# Substitutions in a minibinder against a Pseudomonas phage NinX protein

The target is a phage protein of the NinX family from Pseudomonas, possibly a single domain of it.

Target sequence: MSELVNVETSSLEGRALDWAVAIVEGWTPDRPQDGQLKKNGIIVLAGHHKPDGTKRYSFSPSTSWICGGPLIDKYHFDFTFERLGLVYAYPCDEAGKQVIYIYNDDYRARYGDTHLIAMCRSLVHWKLGEVVTIPAALLEQTP

Its site spans strands and neighboring loops, mixing tyrosines and aliphatic side chains with charges of both signs. The binder is a 79-residue minibinder.

Starting sequence: MMRYKIISKDGEYSGTARQLKDPREYAANLFDEDGEFVRARHMRNDNGEKNEEKLAKRVFRKLLRKEGLDLKDFKFEKI

The two are predicted to dock like this:
């Protein structure tokens, strides 16, 4: 059984952030300890890691524009580039208005070092809230 | 939370500005003259500015530039 831990959305990065975005996008856990999720018979791995050479798709919206770009379009993201290393991201409706509760009192900064990180954090906060459940294995650093 | 009226000869906006839970983060919301939400913007207070009115003017200048406007063309009144 994979251990799960609660993590603040504003601190998510890497595989953990990609995992949370996959949950938002309707993927379900399959092998959480490996970052593996499934949807309609398709299997993806959160992050850029490709284990053992098997054919599984990577899902890495926080670092890959191929994965993240469609989410920008889907949720109509508006960005504020403050400076190098500091980007804010705001999902919008189809009329181009920022989602109202993004500016509410409890909206924590949905920023990141890159446009993709900021977008992913903002999306996860909007859909899953301030705290998300992540498989503990996805928070471990490799030596 | 600071509230402002931002007035030009072509119309007016209103807005709010405040420091967030992270003391280095400052945020503003802009509303049009009908009171409809226009845009939000965040800003980091990296220089340690303590004057809240200066911080508010700074973030609203950034917001107005995004709308194609310049703060120098506006009368900025605290409410």
């Amino acid at each position: 059984m994979s251990e799960l831990v609660n993590v603040e959305t504003s601190s998510l990065e890497g595989r953990a952030l990609d995992w949370a975005v996959a949950i938002v996008e309707g993927w379900t856990p399959d092998r959480p300890q490996d970052g593996q999720l499934k949807k309609n018979g398709i299997i993806v791995l959160a992050g850029h890691h490709k284990p053992d050479g098997t054919k599984r798709y990577s899902f890495s919206p926080s670092t890959s524009w191929i994965c993240g770009g469609p989410l920008i379009d889907k949720y109509h993201f508006d960005f504020t580039f403050e400076r190098l290393g500091l980007v804010y991201a705001y999902p919008c409706d189809e009329a181009g208005k920022q989602v109202i509760y993004i500016y509410n009192d409890d909206y924590r900064a949905r920023y990141g070092d890159t446009h993709l990180i900021a977008m992913c954090r903002s999306l996860v906060h909007w859909k899953l809230g301030e705290v998300v459940t992540i498989p503990a294995a996805l928070l471990e650093q490799t030596p | 939370m600071m509230r402002y009226k931002i007035i030009s000869k072509d119309g007016e906006y209103s807005g709010t500005a405040r420091q967030l839970k992270d003391p280095r983060e400052y945020a503003a919301n802009l509303f049009d003259e009908d009171g409809e939400f226009v845009r939000a913007r965040h800003m980091r207070n990296d220089n340690g500015e303590k004057n809240e009115e200066k911080l508010a003017k700074r973030v609203f200048r950034k917001l107005l530039r995004k709308e194609g406007l310049d703060l120098k063309d506006f009368k900025f009144e605290k409410i």

Binder strand 4 runs along the site. Its A40 and H42 make backbone hydrogen bonds to target Q98 and Y90, while binder R39, R41 and D46 form salt bridges with target D78, E82 and R83, respectively.

All structures and effects here are computed predictions, unconfirmed by experiment. Each mutant is built on and compared with the template, the best design so far.

## K21M

Problem: What does methionine do in place of lysine at binder loop position 21?

Solution: K21M is predicted to be neutral and is not kept. It removes a positive charge near target R108, but M21 finds no lasting partner. New contacts elsewhere, including binder L20 against target Y107, bring no net benefit.

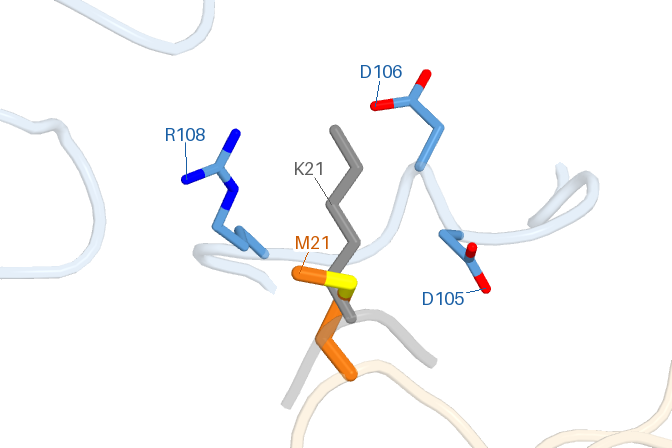
K21M with target D105, D106 and R108; close-ups show the old side chain in gray, the new in orange and target residues in blue. In every panel, a dashed line is a polar contact in that particular model; some don't hold up in repeat predictions, and the text doesn't count them.

## R41A

Problem: What follows from trimming this strand 4 arginine to alanine?

Solution: R41A leaves predicted binding about the same, and the template stays. Binder R41 lies against target T80 and pairs with E82, whereas alanine only grazes target Y90. The salt bridge apparently adds little, perhaps because pairing the charges barely repays their loss of water.

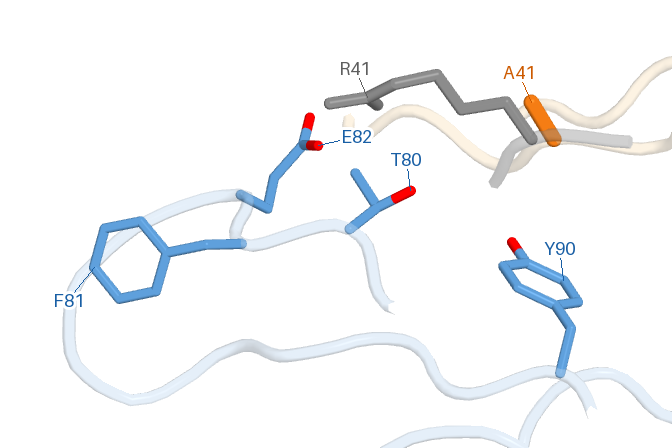
R41A with target T80, F81, E82 and Y90.

## A40L

Problem: How does a larger hydrophobic residue fare at position 40 of strand 4?

Solution: A40L brings no clear predicted change and is set aside. Leucine keeps the backbone hydrogen bond to target Q98 and adds packing against Y90 and Y107. There seems to be room for it, but little reward.

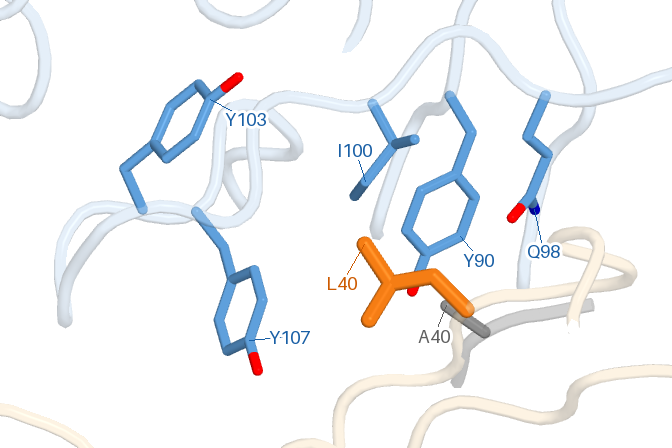
A40L among target Y90, Q98, I100, Y103 and Y107.

## M43Q

Problem: What if the methionine of strand 4 becomes a polar glutamine?

Solution: M43Q is predicted to be neutral, so the template is unchanged. Methionine brushes target Y88 and glutamine brushes target E82, suggesting that neither contributes much.

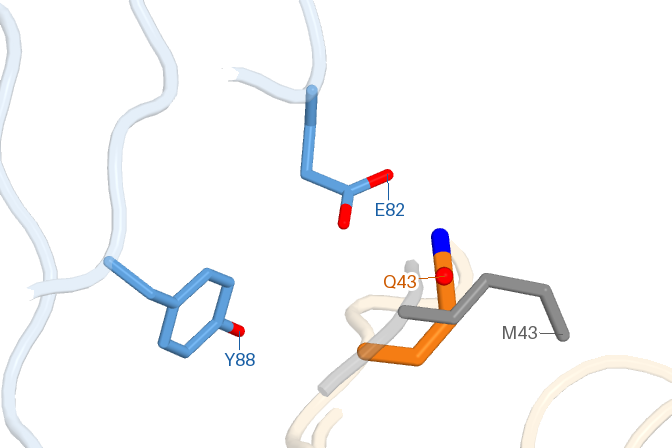
M43Q near target E82 and Y88.

## E33K

Problem: What does reversing the charge at binder loop position 33 do?

Solution: E33K gives a predicted gain and becomes the template. Neither residue holds a contact with the target, and binder H42 stops packing against target Y90. The contacts do not explain the gain.

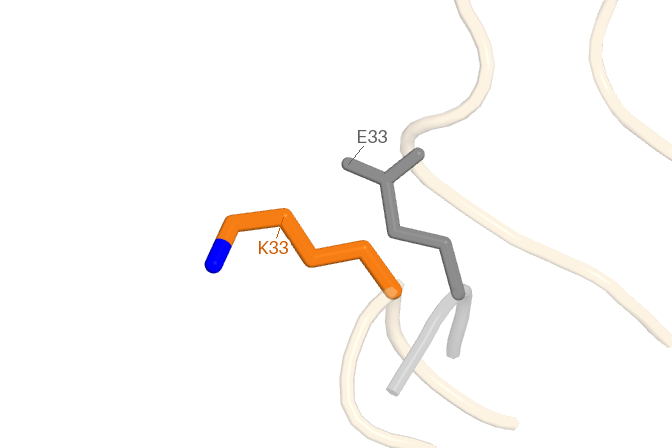
E33K, with the old binder laid onto the new pose and no target residue close enough to draw.

## E25I/R39N

Problem: How does the binder respond to losing a charge on each of strands 3 and 4?

Solution: E25I/R39N causes a large predicted loss and is dropped. In the template, binder E25 rests on target Y111 and binder R39 pairs with target D78. The mutant cannot be placed reliably, so its contacts are unknown. Asparagine cannot form that salt bridge, but either substitution could be responsible.

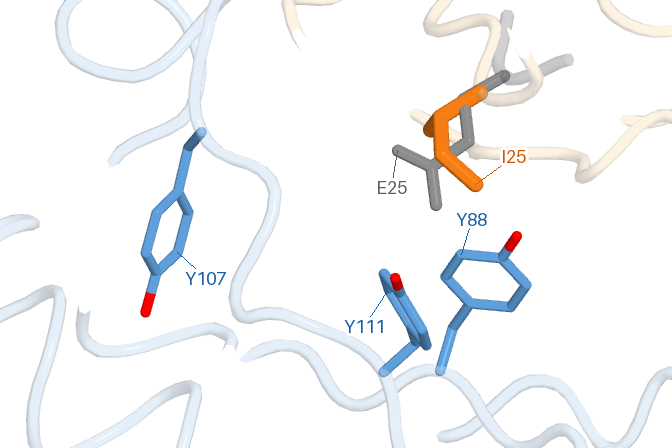
E25I with target Y88, Y107 and Y111.

## R41L/M43F

Problem: What comes of placing leucine and phenylalanine together on strand 4?

Solution: R41L/M43F is predicted to weaken binding, and the template stays. Leucine gives up the salt bridge to target E82 and only skims T80 and Y90; phenylalanine, like methionine, makes marginal contact. The binder also shifts, and its R44 sits near the like charge of target R83. Since R41A is tolerated, poor fit of the new side chains is a likelier cause than the missing bridge.

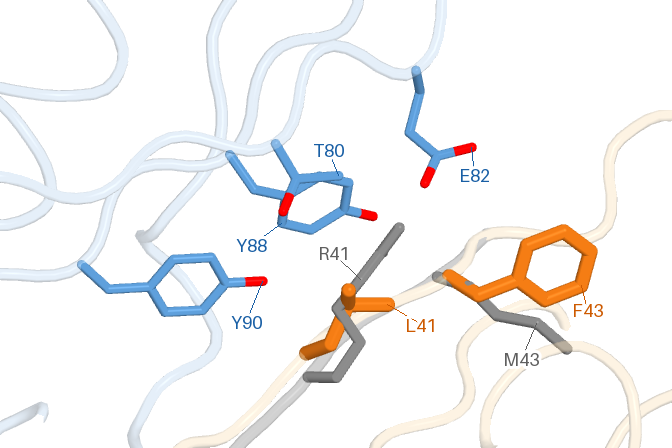
R41L/M43F with target T80, E82, Y88 and Y90.

## F37L

Problem: What happens when leucine replaces the aromatic residue at binder loop position 37?

Solution: F37L is predicted to be deleterious and is not kept. Phenylalanine lies against target Q98, I100 and R108, whereas leucine meets I100 and Y103. Binder E25 and R44 also lose contact with target Y111. A flat ring may suit the planar glutamine and arginine groups better than a branched chain does.

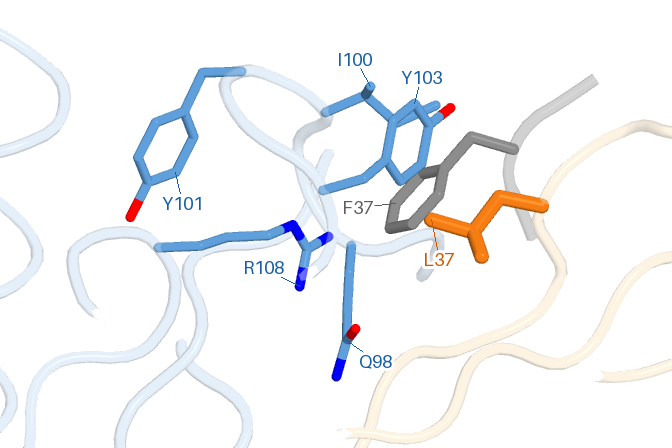
F37L among target Q98, I100, Y101, Y103 and R108.

## K66R

Problem: How does arginine compare with lysine at position 66 of the binder's helix?

Solution: K66R is predicted to strengthen binding and joins the template. Both residues form a salt bridge with target D78. Arginine's guanidinium group may engage the carboxylate with better geometry, though the contacts themselves show no difference.

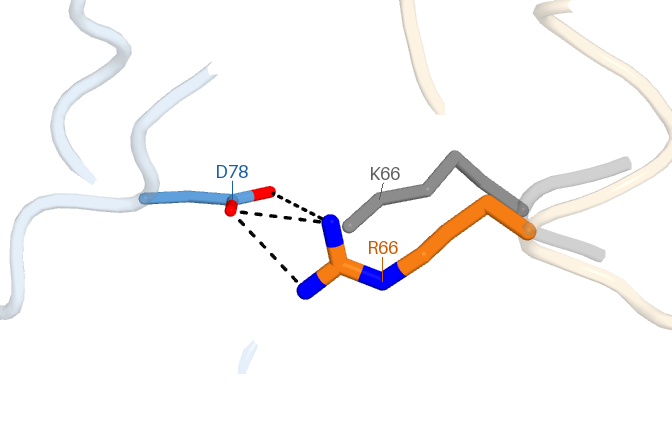
K66R beside target D78.

## N29E

Problem: What does a negative charge do at position 29 of strand 3?

Solution: N29E brings a predicted loss and is discarded. Asparagine has no stable target partner, while glutamate lies against target Y103 and pairs with R108. These seemingly favorable contacts do not explain the loss; the cost of partly burying a charge is one possibility.

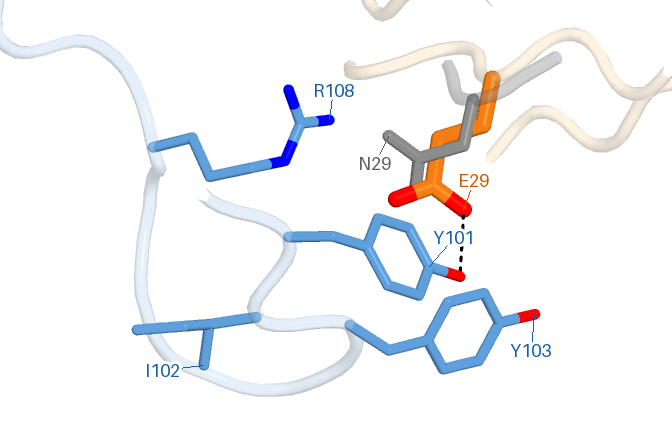
N29E with target Y101, I102, Y103 and R108.

## R18D/K62M

Problem: What if one positive charge is reversed on strand 2 and another removed from the helix?

Solution: R18D/K62M is predicted to weaken binding greatly, so the template stands. Binder R18 lightly touches target Y103, N104 and D106, and binder K62 pairs with target E82. The mutant has no dependable modelled position. Aspartate may repel target D106 and methionine cannot form a salt bridge, but their effects cannot be separated.

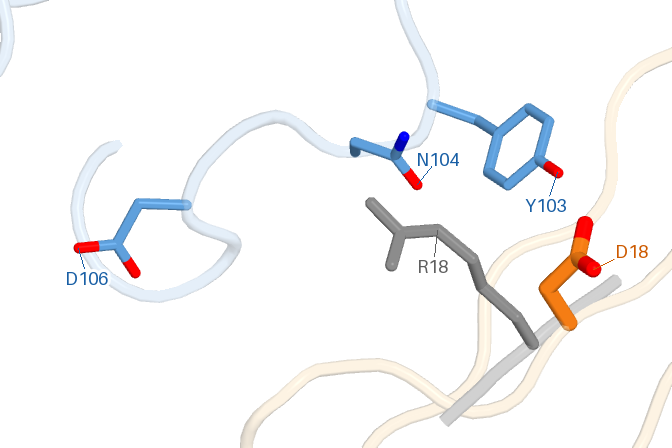
R18D near target Y103, N104 and D106.

## L20I/M43Q

Problem: How does isoleucine at binder loop position 20 combine with glutamine at 43?

Solution: L20I/M43Q is predicted to be deleterious and is left behind. Both positions remain peripheral: I20 adds a faint contact with target R108, and Q43 one with target E82. The earlier neutrality of M43Q points tentatively to L20I, but the template has since changed, and the contacts offer no clear cause.

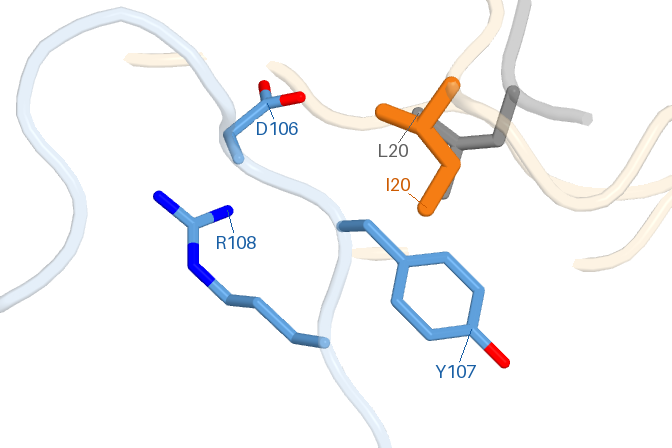
L20I near target D106, Y107 and R108.

## R41Y/R44M

Problem: What results from exchanging two strand 4 arginines for tyrosine and methionine?

Solution: R41Y/R44M yields a predicted gain, and both substitutions are carried forward. Tyrosine keeps the contact with target T80 and replaces the E82 salt bridge with packing and a hydrogen bond. Methionine keeps target L86, adds Y111 and removes a positive charge near R83. Binder H42 trades a hydrogen bond to target Y90 for packing against Y90 and Y107. Better packing and less repulsion plausibly help, though neither substitution can be credited alone.

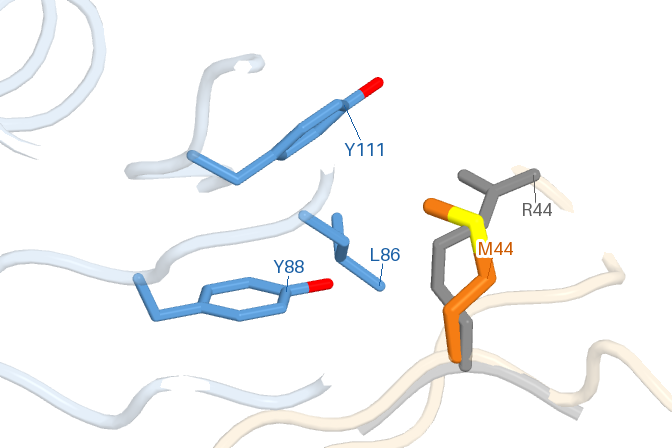
R44M with target L86, Y88 and Y111.

## A27S/R66K

Problem: What does serine on strand 3 do alongside a return to lysine at 66?

Solution: A predicted loss follows from A27S/R66K, and the template is retained. Binder A27 rests against target Y107, a contact the more polar serine lacks. Lysine loses the salt bridge to target D78, only skimming D78, F79 and T80. This agrees with the earlier preference for arginine, though both substitutions may contribute.

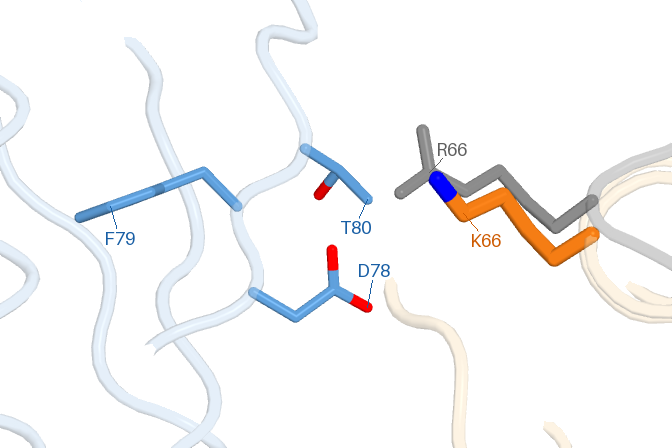
R66K with target D78, F79 and T80.

## F37N/H42G

Problem: What happens when two binder rings give way to asparagine and glycine?

Solution: F37N/H42G is predicted to be strongly deleterious and is rejected. Glycine preserves the backbone hydrogen bond to target Y90 but loses histidine's packing against Y88, Y90 and Y107. Binder position 37, only lightly engaged in this template, retains a faint contact with target I100. Lost tyrosine packing and a more flexible strand are plausible causes, although H42G is not tested alone.

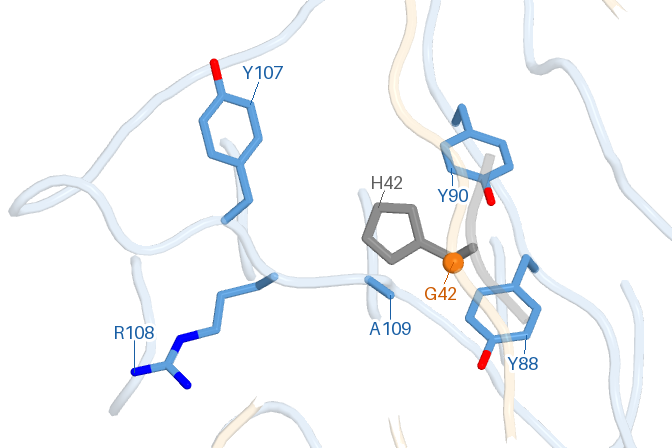
H42G among target Y88, Y90, Y107, R108 and A109.

## R18K

Problem: How does lysine compare with arginine at position 18 of strand 2?

Solution: R18K is predicted to be beneficial and enters the template. Arginine hydrogen-bonds to the backbone of target D105 and lies against D105 and Y107; lysine instead packs and forms a salt bridge with D106. Binder E25 also gains a salt bridge to target R110, and binder F37 and A40 settle against target R108. The benefit may therefore be spread across the interface.

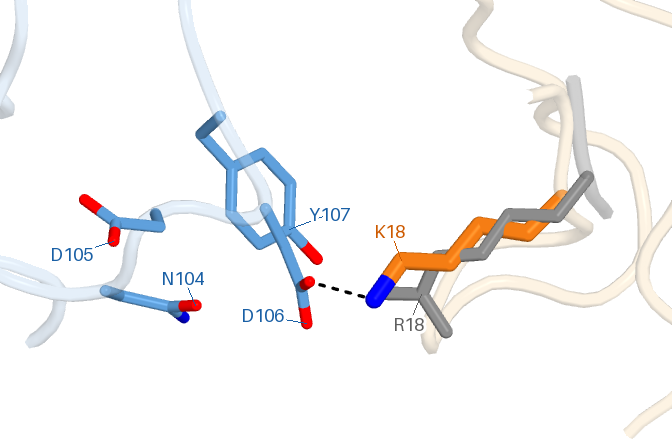
R18K with target N104, D105, D106 and Y107.

## A40R

Problem: What does a long, charged side chain do at binder position 40?

Solution: A40R produces a large predicted loss and is not kept. Arginine retains the backbone hydrogen bond to target Q98 and adds a bond to the I102 backbone, but sits near positively charged target R110. Binder K18 and L20 lose their hold on target D106 and Y107. Because leucine is tolerated on an earlier template, charge seems a likelier cause than size alone.

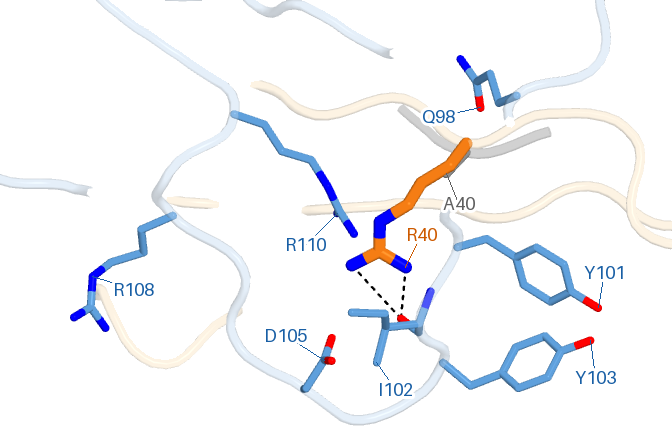
A40R among target Q98, Y101, I102, Y103, D105, R108 and R110.

## D22Y/R66K

Problem: How does tyrosine at binder loop position 22 combine with lysine at 66?

Solution: D22Y/R66K is predicted to weaken binding, leaving the template as it is. Aspartate grazes target Y111, while tyrosine finds no steady partner. Lysine exchanges the salt bridge with target D78 for a hydrogen bond to the F79 backbone and contact with T80. Packing against target D106 and R108 also diminishes. R66K is again a suspect, but D22Y may share the cost.

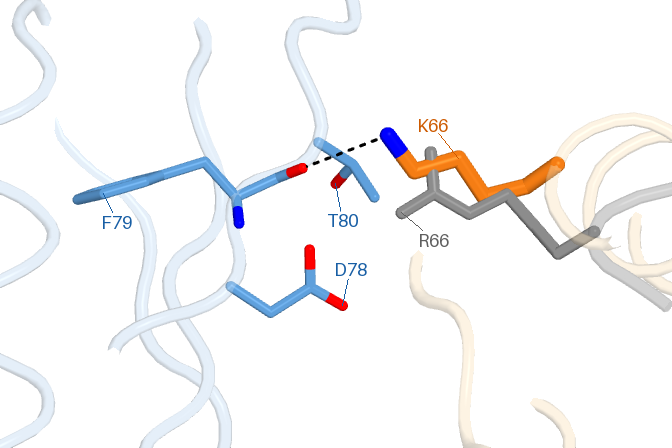
R66K beside target D78, F79 and T80.

## R18K/E33K/R41Y/R44M/K66R

The best design carries these five substitutions. It shows a large predicted gain over the start, with a confidently modelled interface.

Final sequence: MMRYKIISKDGEYSGTAKQLKDPREYAANLFDKDGEFVRAYHMMNDNGEKNEEKLAKRVFRKLLRREGLDLKDFKFEKI

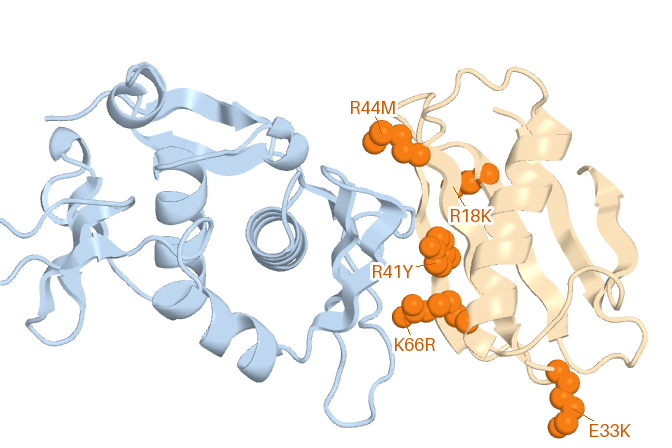
The final complex, with the target pale blue, the binder pale orange and side chains that differ from the start as orange spheres.

## What this target wants from a binder

The predictions favor a binder strand held by backbone hydrogen bonds from positions 40 and 42 to target Q98 and Y90. They favor an uncharged residue such as alanine at 40, and histidine at 42 among target Y88, Y90 and Y107. Binder Y41 and M44 are preferred as a pair, covering target T80, E82, L86 and Y111, while phenylalanine suits position 37 better than leucine.

Around this core, the favored design matches charges: binder K18 with target D106, E25 with target R110, D46 with target R83, K62 with target E82, and both R39 and R66 with target D78. The particular side chain matters too, with lysine preferred at 18 and arginine at 66. Lysine at 33 is favored without any evident contact.

The predictions disfavor arginine at binder position 40, glutamate at 29, and the paired substitutions that strip the rings from 37 and 42 or disrupt the charges at 25 and 39 or at 18 and 62. Added contacts alone do not reliably improve predicted binding.